# Mutating an antibody against RelE

The target is the bacterial toxin RelE: MVVQYNKKFLKDLSSLPKKDRDKIENFVFDEINQYNSSSEINKLEKLSGYQHYYKIRFGNFRIGIKLENESLTFERVLHRKEIYKLFP

The starting antibody Fv, numbered sequentially along each chain: VH: EVQLVESGGGLVRPGRSLRLSCTVSGFTLSYFAMSWVRQAPGKGLEWISFILSGRNGGTKEYAASVKGRFTISRDDSKNIAYLQMNSLKTEDTAVYYCTRLDYGIDEDGPSYYIDVWGQGTTVTVSS VL: DIQMTQSPSSLSASVGDRVTITCRTSQDISYYLAWYQQKPGKAPKLLIFDADILHTGVPSRFSGSGSGTVFTLTISSLQPEDFAAYYCQQGAGNSITFGQGTRLEIK

Computed backbone of the complex, before any changes:
């Protein structure tokens, strides 16, 4: 599985509150590497209405993901009230 | 267009069995948790069962009112979910809705809401 | 199990009125509460999820609020098509529970 990070995701991440940012950073930079395929990631939820798009929940925040052919790109991380308007 | 179409409802006598089917279209079933909700005539909504996706272990849960009598299942290759209803009672008389769940896991545990409902199929259990 | 209590159980109102329906839970469910509308003879439909997020295509006169154990659905100016039954639903843990419903009738 290939993991990539959109520039918008990194910018979004830098603006999060420290507690939420620390938890999310641990997942996206460390824990994600423990998975061999996307099917192993139980936190990964399909985004309804979009073929290649998924989300992951972290408290009040949502990580927006694009997944194609085992290429997983972290696209956005936004507050739950905002992600459904702006992502994909 | 996302659609859930229930079938298999009908009139049956108490003690008998019935199998409901839910055929889905417009989305890939294997990505989603599915659920059944019923509504007795003139009554409110009652959740019956859910089944999680394979990514989430395929876990099944049941309401106490049906546990041991009903079995939820899925065939992702056919895009069909099922509800096997055994030992039917008159109080099982209801419209049965197939539903799709938006299911998520966070640090505090799982959460669910229903984002798509089927049209319902009527089950009448009467002697 | 988490118990859900809606108030009022029934309500009469006029077109143009502002209406508030309350849902109380026996346990803290954070913001994991949804609201559904059901018209006679029809399947329910999703109005609001995660307490205050409006589902796609739902008119902006609908809004939700609350967290923890008390939640409200508000319709800011009733339209003729809003006369229906309304249900809250909790989805925390390993079960799903609905409120008993609120029937909104034309006065």

Every structure and binding change here is a computer prediction, not a measurement.

## Heavy-chain Arg55Leu and Tyr103His

What do heavy-chain Arg55Leu and Tyr103His do? They are predicted to diminish binding sharply, and the mutant cannot be placed reliably. Arg55, in CDR-H2, hydrogen-bonds to the backbone of RelE's Ser38, Ile41 and Leu44, which leucine's side chain cannot do. Tyr103 only grazes the target, so losing arginine is the likelier cause.

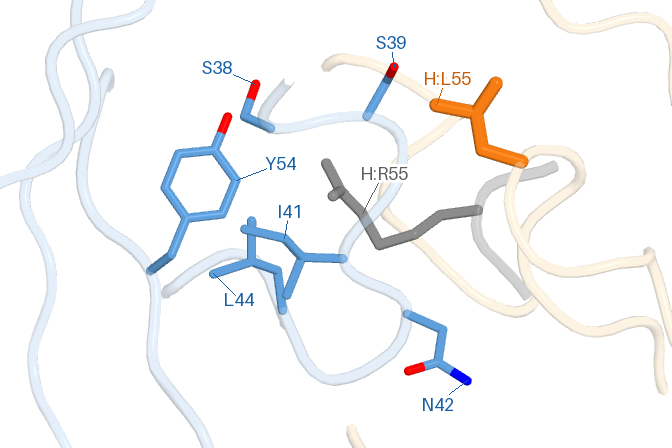
Heavy-chain Arg55Leu near RelE's Ser38, Ile41 and Leu44, with the old side chain gray, the new orange and the target blue. Here and below, any dashes link polar atoms that lie close in one sampled model; a bond that most other predictions lack is treated as absent in the text.

## Heavy-chain Asp102Tyr and light-chain Phe49Tyr

How do heavy-chain Asp102Tyr and light-chain Phe49Tyr fare? This mutant is a far poorer predicted binder, with no dependable pose. Asp102, in CDR-H3, forms salt bridges with RelE's Lys55 and Arg57 that uncharged tyrosine cannot. Framework residue Phe49 rests against the target's Tyr84, and its added hydroxyl may also matter.

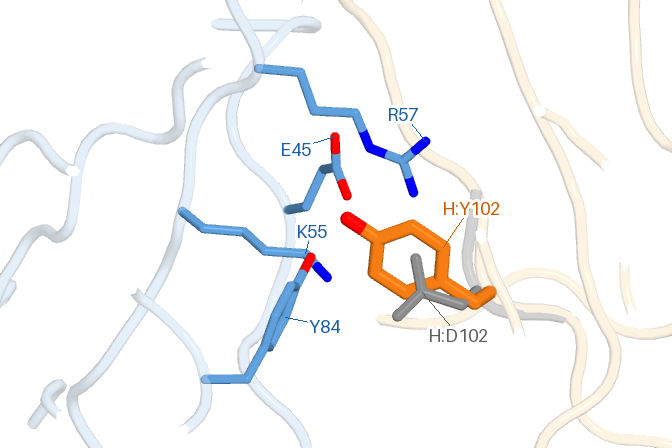
Heavy-chain Asp102Tyr, overlaid on the parent's pose, near RelE's Glu45, Lys55 and Arg57.

## Heavy-chain Tyr31Asp and Phe32Tyr

What about heavy-chain Tyr31Asp and Phe32Tyr, in CDR-H1? They are predicted to boost binding greatly and join the parent sequence. Both positions still pack against RelE's Lys46, whose positive charge may favor aspartate, though no salt bridge appears. Elsewhere, heavy-chain Ile105 gains packing on the target's Lys43, and heavy-chain Asp115 a hydrogen bond to its Ser48.

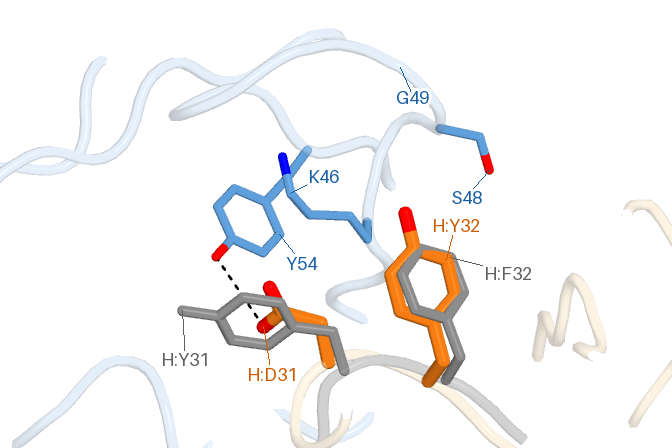
Heavy-chain Tyr31Asp and Phe32Tyr near RelE's Lys46 and Ser48.

## Heavy-chain Asp102Gly, Ile105Glu and Glu107Asp

How does CDR-H3 respond to heavy-chain Asp102Gly, Ile105Glu and Glu107Asp? The result is a poorer predicted binder. Asp107 keeps glutamate's salt bridge to RelE's Lys23, but Gly102 forfeits those to Lys55 and Arg57, and Glu105 merely brushes Lys43. These losses seem to outweigh a new bridge from light-chain Asp50 to the target's Arg57.

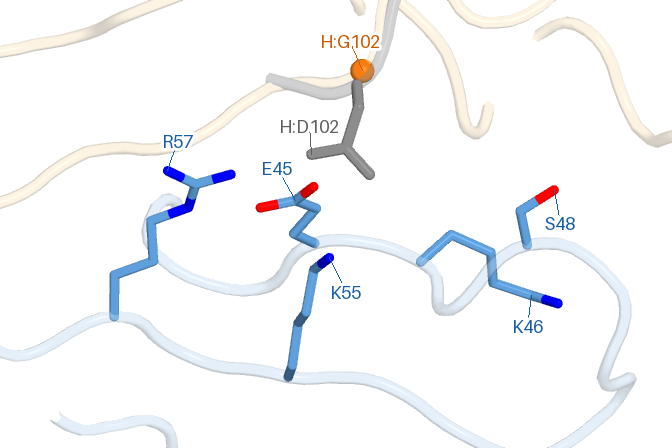
Heavy-chain Asp102Gly near RelE's Glu45, Lys55 and Arg57.

## Heavy-chain Glu107Asp and light-chain Tyr31Asp

What if heavy-chain Glu107Asp accompanies light-chain Tyr31Asp? The pair is predicted to diminish binding severely, leaving the pose uncertain. Tyr31, in CDR-L1, packs against RelE's Arg80 and hydrogen-bonds to Arg62 and the Gly59 backbone. Since Asp107 can still reach the target's Lys23, the lost tyrosine is the stronger suspect, even with arginines nearby to attract aspartate.

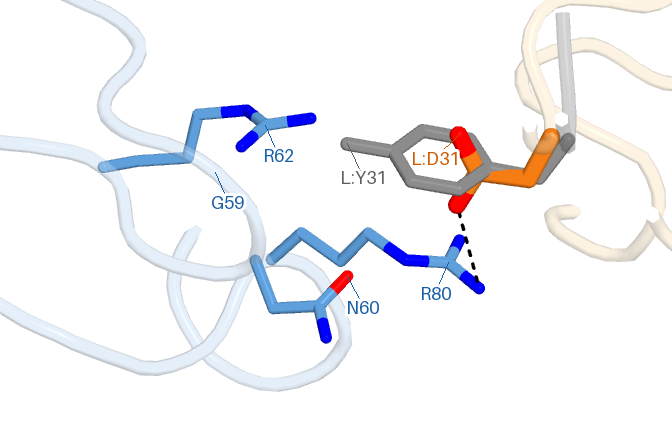
Light-chain Tyr31Asp near RelE's Gly59, Arg62 and Arg80.

## Heavy-chain Ile105Glu and Tyr113Val, light-chain Ser30Asn

Where do heavy-chain Ile105Glu and Tyr113Val lead alongside light-chain Ser30Asn? They give a poorer predicted binder. Position 105 again stops packing on RelE's Lys43, and heavy-chain Asp102 loses its bridge to the target's Arg57. The other mutated positions have little or no contact, which suggests that glutamate substitutes poorly for isoleucine's hydrocarbon.

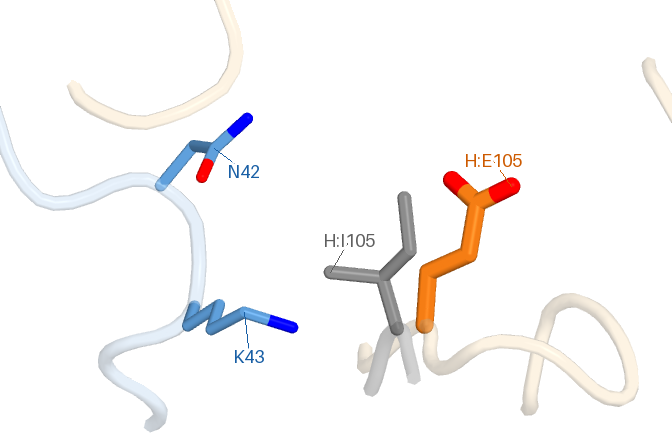
Heavy-chain Ile105Glu near RelE's Asn42 and Lys43.

## Heavy-chain Asp31Val, Tyr32Ser and Gly104Asn

What follows from heavy-chain Asp31Val, Tyr32Ser and Gly104Asn? They are predicted to diminish binding steeply, and no trustworthy complex emerges. The residues packing on RelE's Lys46 lose a charge and a ring, while asparagine adds bulk where glycine skims the target's Glu45 and Arg57. Any of these could be responsible.

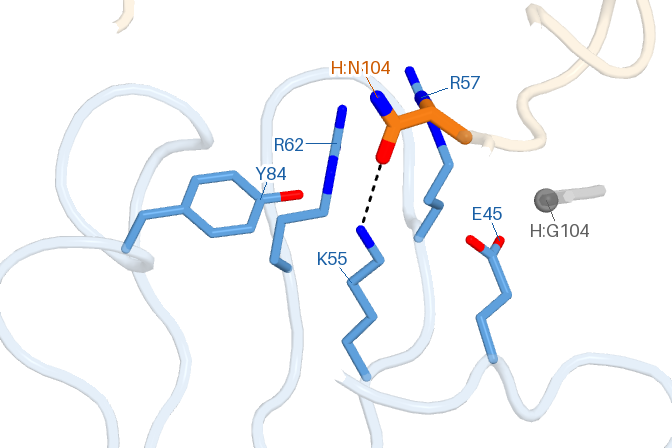
Heavy-chain Gly104Asn near RelE's Glu45, Lys55 and Arg57.

## Heavy-chain Glu107Asp and light-chain Phe49Asn

What comes of heavy-chain Glu107Asp with light-chain Phe49Asn? Predicted binding is about level, so the parent sequence stands. Asp107 retains the bridge to RelE's Lys23, while Asn49 lets go of Tyr84. Heavy-chain Ile105 gains packing on the target's Asn42 and a backbone hydrogen bond with Lys43, perhaps offsetting that loss.

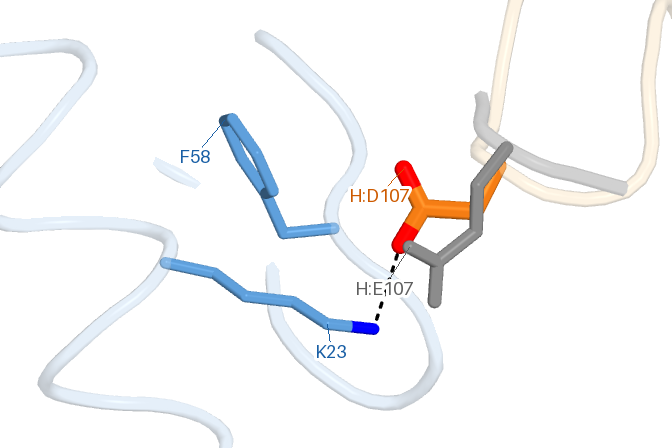
Heavy-chain Glu107Asp near RelE's Lys23 and Phe58.

## Heavy-chain Gly104Ala and Glu107Ser

What is the effect of heavy-chain Gly104Ala and Glu107Ser? Together they are predicted to diminish binding. Alanine's methyl adds packing against RelE's Glu45 and Arg57, but neutral serine gives up the Lys23 salt bridge. That charge pair may be worth more than the packing, or the loop may need glycine's flexibility.

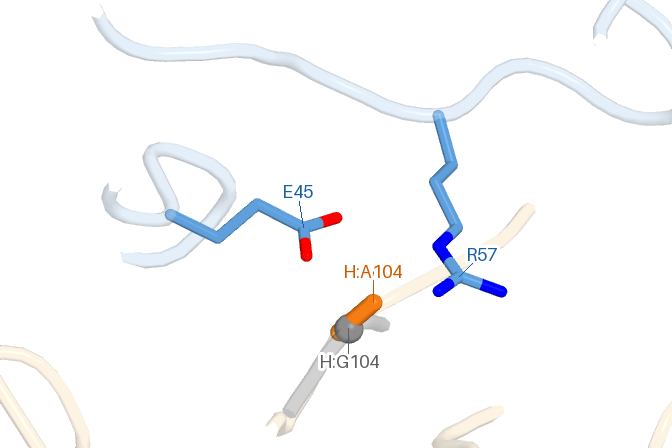
Heavy-chain Gly104Ala near RelE's Glu45 and Arg57.

## Heavy-chain Tyr32Phe and Glu107Asp, light-chain Tyr31Phe

How do heavy-chain Tyr32Phe and Glu107Asp combine with light-chain Tyr31Phe? This mutant is a better predicted binder and becomes the parent sequence. Phe32 still packs on RelE's Lys46, and Asp107 still pairs with Lys23. Light-chain Phe31 sheds tyrosine's hydrogen bonds but stays against the target's Arg80, suggesting that the ring matters more than the hydroxyl. Heavy-chain Ile105 shifts its packing to RelE's Asn42 and forms a backbone hydrogen bond with Lys43. With other contacts lost, the source of the gain is unclear.

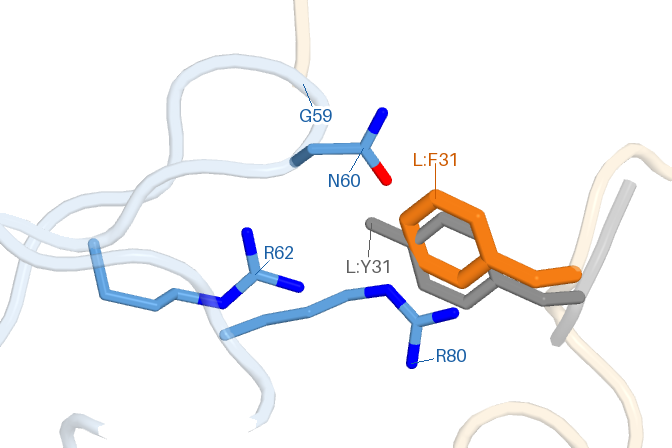
Light-chain Tyr31Phe near RelE's Gly59, Arg62 and Arg80.

## Heavy-chain Asn56Gly, light-chain Phe49Trp and Asp50Ser

What happens with heavy-chain Asn56Gly plus light-chain Phe49Trp and Asp50Ser? The mutant is a much poorer predicted binder, without a convincing pose. Asn56 hydrogen-bonds to the backbone of RelE's Asn42, and Asp50, in CDR-L2, forms a salt bridge with its Arg62. Both side chains are replaced, and tryptophan may crowd the target's Tyr84, so the blame cannot be assigned.

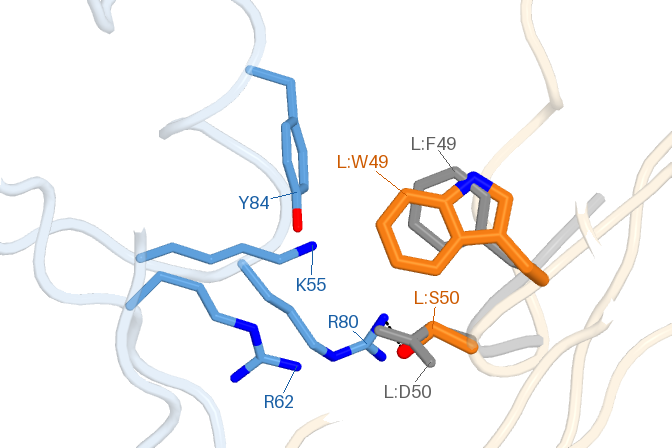
Light-chain Asp50Ser and Phe49Trp near RelE's Arg62, Arg80 and Tyr84.

## Heavy-chain Asp102Gln and Asp106Val

What do heavy-chain Asp102Gln and Asp106Val bring? They are predicted to diminish binding. Glutamine removes the like charge beside RelE's Glu45, but also the bridges to Lys55 and Arg57, which probably count for more. Valine trades aspartate's hydrogen bond to the target's Gly59 backbone for packing on Arg57.

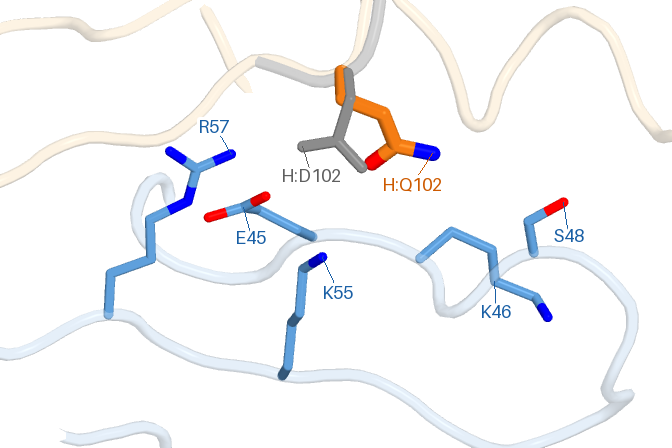
Heavy-chain Asp102Gln near RelE's Glu45, Lys55 and Arg57.

## Heavy-chain Asp102Tyr and Ile105Val, light-chain Phe49Leu

How do heavy-chain Asp102Tyr and Ile105Val perform with light-chain Phe49Leu? They make a far poorer predicted binder. Tyr102 hydrogen-bonds to the backbone of RelE's Lys46 and Ser48, apparently no substitute for the salt bridges. Val105 packs on the target's Lys43 but loses the backbone hydrogen bond, and Leu49 hardly reaches its Tyr84.

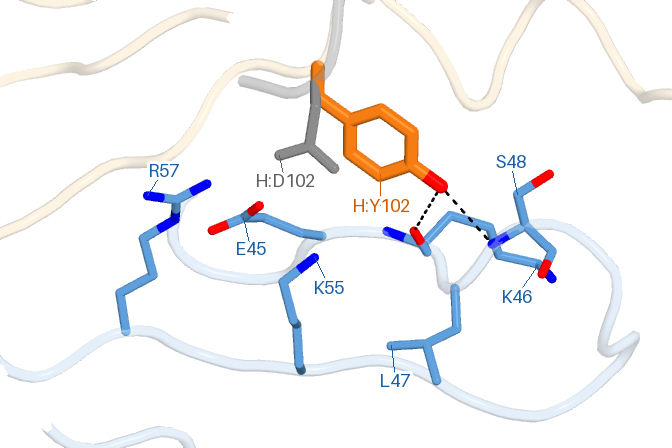
Heavy-chain Asp102Tyr near RelE's Lys46, Ser48, Lys55 and Arg57.

## Heavy-chain Asp106Asn and Tyr113Ser

What results from heavy-chain Asp106Asn and Tyr113Ser? They are predicted to boost binding, and both enter the parent sequence. Asn106 keeps the hydrogen bond to RelE's Gly59 backbone and now packs against Arg57 and Gly59. Neighboring Asp107 gains packing on the target's Phe58 and its own bond to the Gly59 backbone. Removing one of two adjacent charges may help the loop settle, though Ser113, with no lasting target contact, could contribute indirectly.

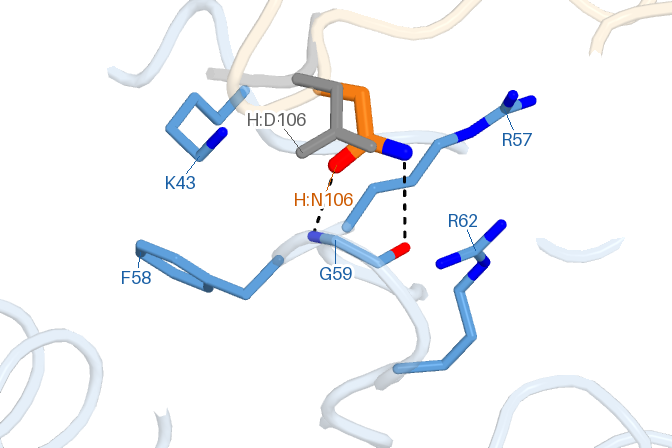
Heavy-chain Asp106Asn near RelE's Arg57, Phe58 and Gly59.

## Heavy-chain Arg55Thr and Asp107Trp

What about heavy-chain Arg55Thr with Asp107Trp? These are predicted to diminish binding drastically, with no reliable placement on the target. Threonine is probably too short to reproduce arginine's bonds to RelE's backbone, and bulky, neutral tryptophan cannot form the Lys23 salt bridge. Either loss could explain the result.

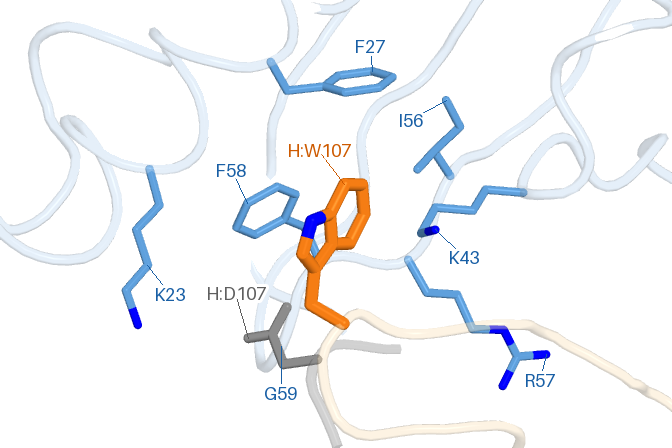
Heavy-chain Asp107Trp near RelE's Lys23, Phe58 and Gly59.

## The resulting antibody

The best design carries heavy-chain Tyr31Asp, Asp106Asn, Glu107Asp and Tyr113Ser with light-chain Tyr31Phe. It is a far better predicted binder than the start, and its interface is modelled with confidence.

Its sequence is: VH: EVQLVESGGGLVRPGRSLRLSCTVSGFTLSDFAMSWVRQAPGKGLEWISFILSGRNGGTKEYAASVKGRFTISRDDSKNIAYLQMNSLKTEDTAVYYCTRLDYGINDDGPSYSIDVWGQGTTVTVSS VL: DIQMTQSPSSLSASVGDRVTITCRTSQDISFYLAWYQQKPGKAPKLLIFDADILHTGVPSRFSGSGSGTVFTLTISSLQPEDFAAYYCQQGAGNSITFGQGTRLEIK

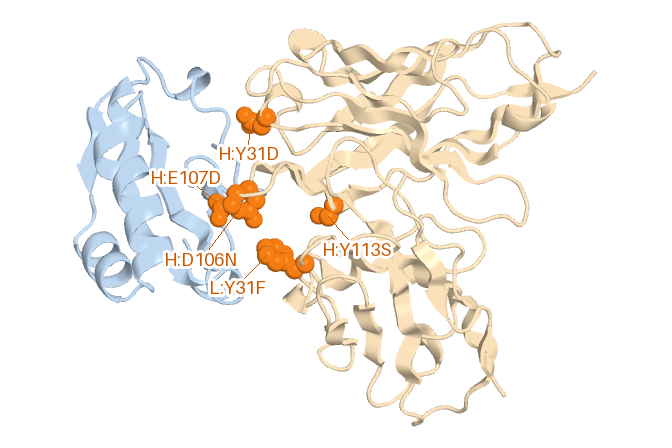
The final complex, with RelE pale blue, the antibody pale orange and side chains that differ from the start as orange spheres.

## What RelE wants from a binder

Because the mutations came in groups, each preference is an inference. The predictions favor well-placed acids on this positively charged surface: heavy-chain Asp102 for RelE's Lys55 and Arg57, an acid at heavy-chain 107 for Lys23, and light-chain Asp50 and Asp52 for Arg62, Arg80 and Lys81.

They also favor side chains that hydrogen-bond to the target's backbone: heavy-chain Arg55 at Ser38, Ile41 and Leu44, Asn56 at Asn42, and Asn106 at Gly59. Packing comes from heavy-chain Asp31 and an aromatic 32 against RelE's Lys46, heavy-chain Ile105 beside its Asn42, and light-chain Phe31 and Ile53 against its Arg80. Light-chain Phe49 covers the target's Tyr84 but appears less essential.

The predictions argue against replacing heavy-chain Arg55 or Asp102, neutralizing position 107 or enlarging Gly104. They also discourage adding acids indiscriminately: mutants with one in place of heavy-chain Ile105 or the light-chain ring at 31 are all poorer predicted binders.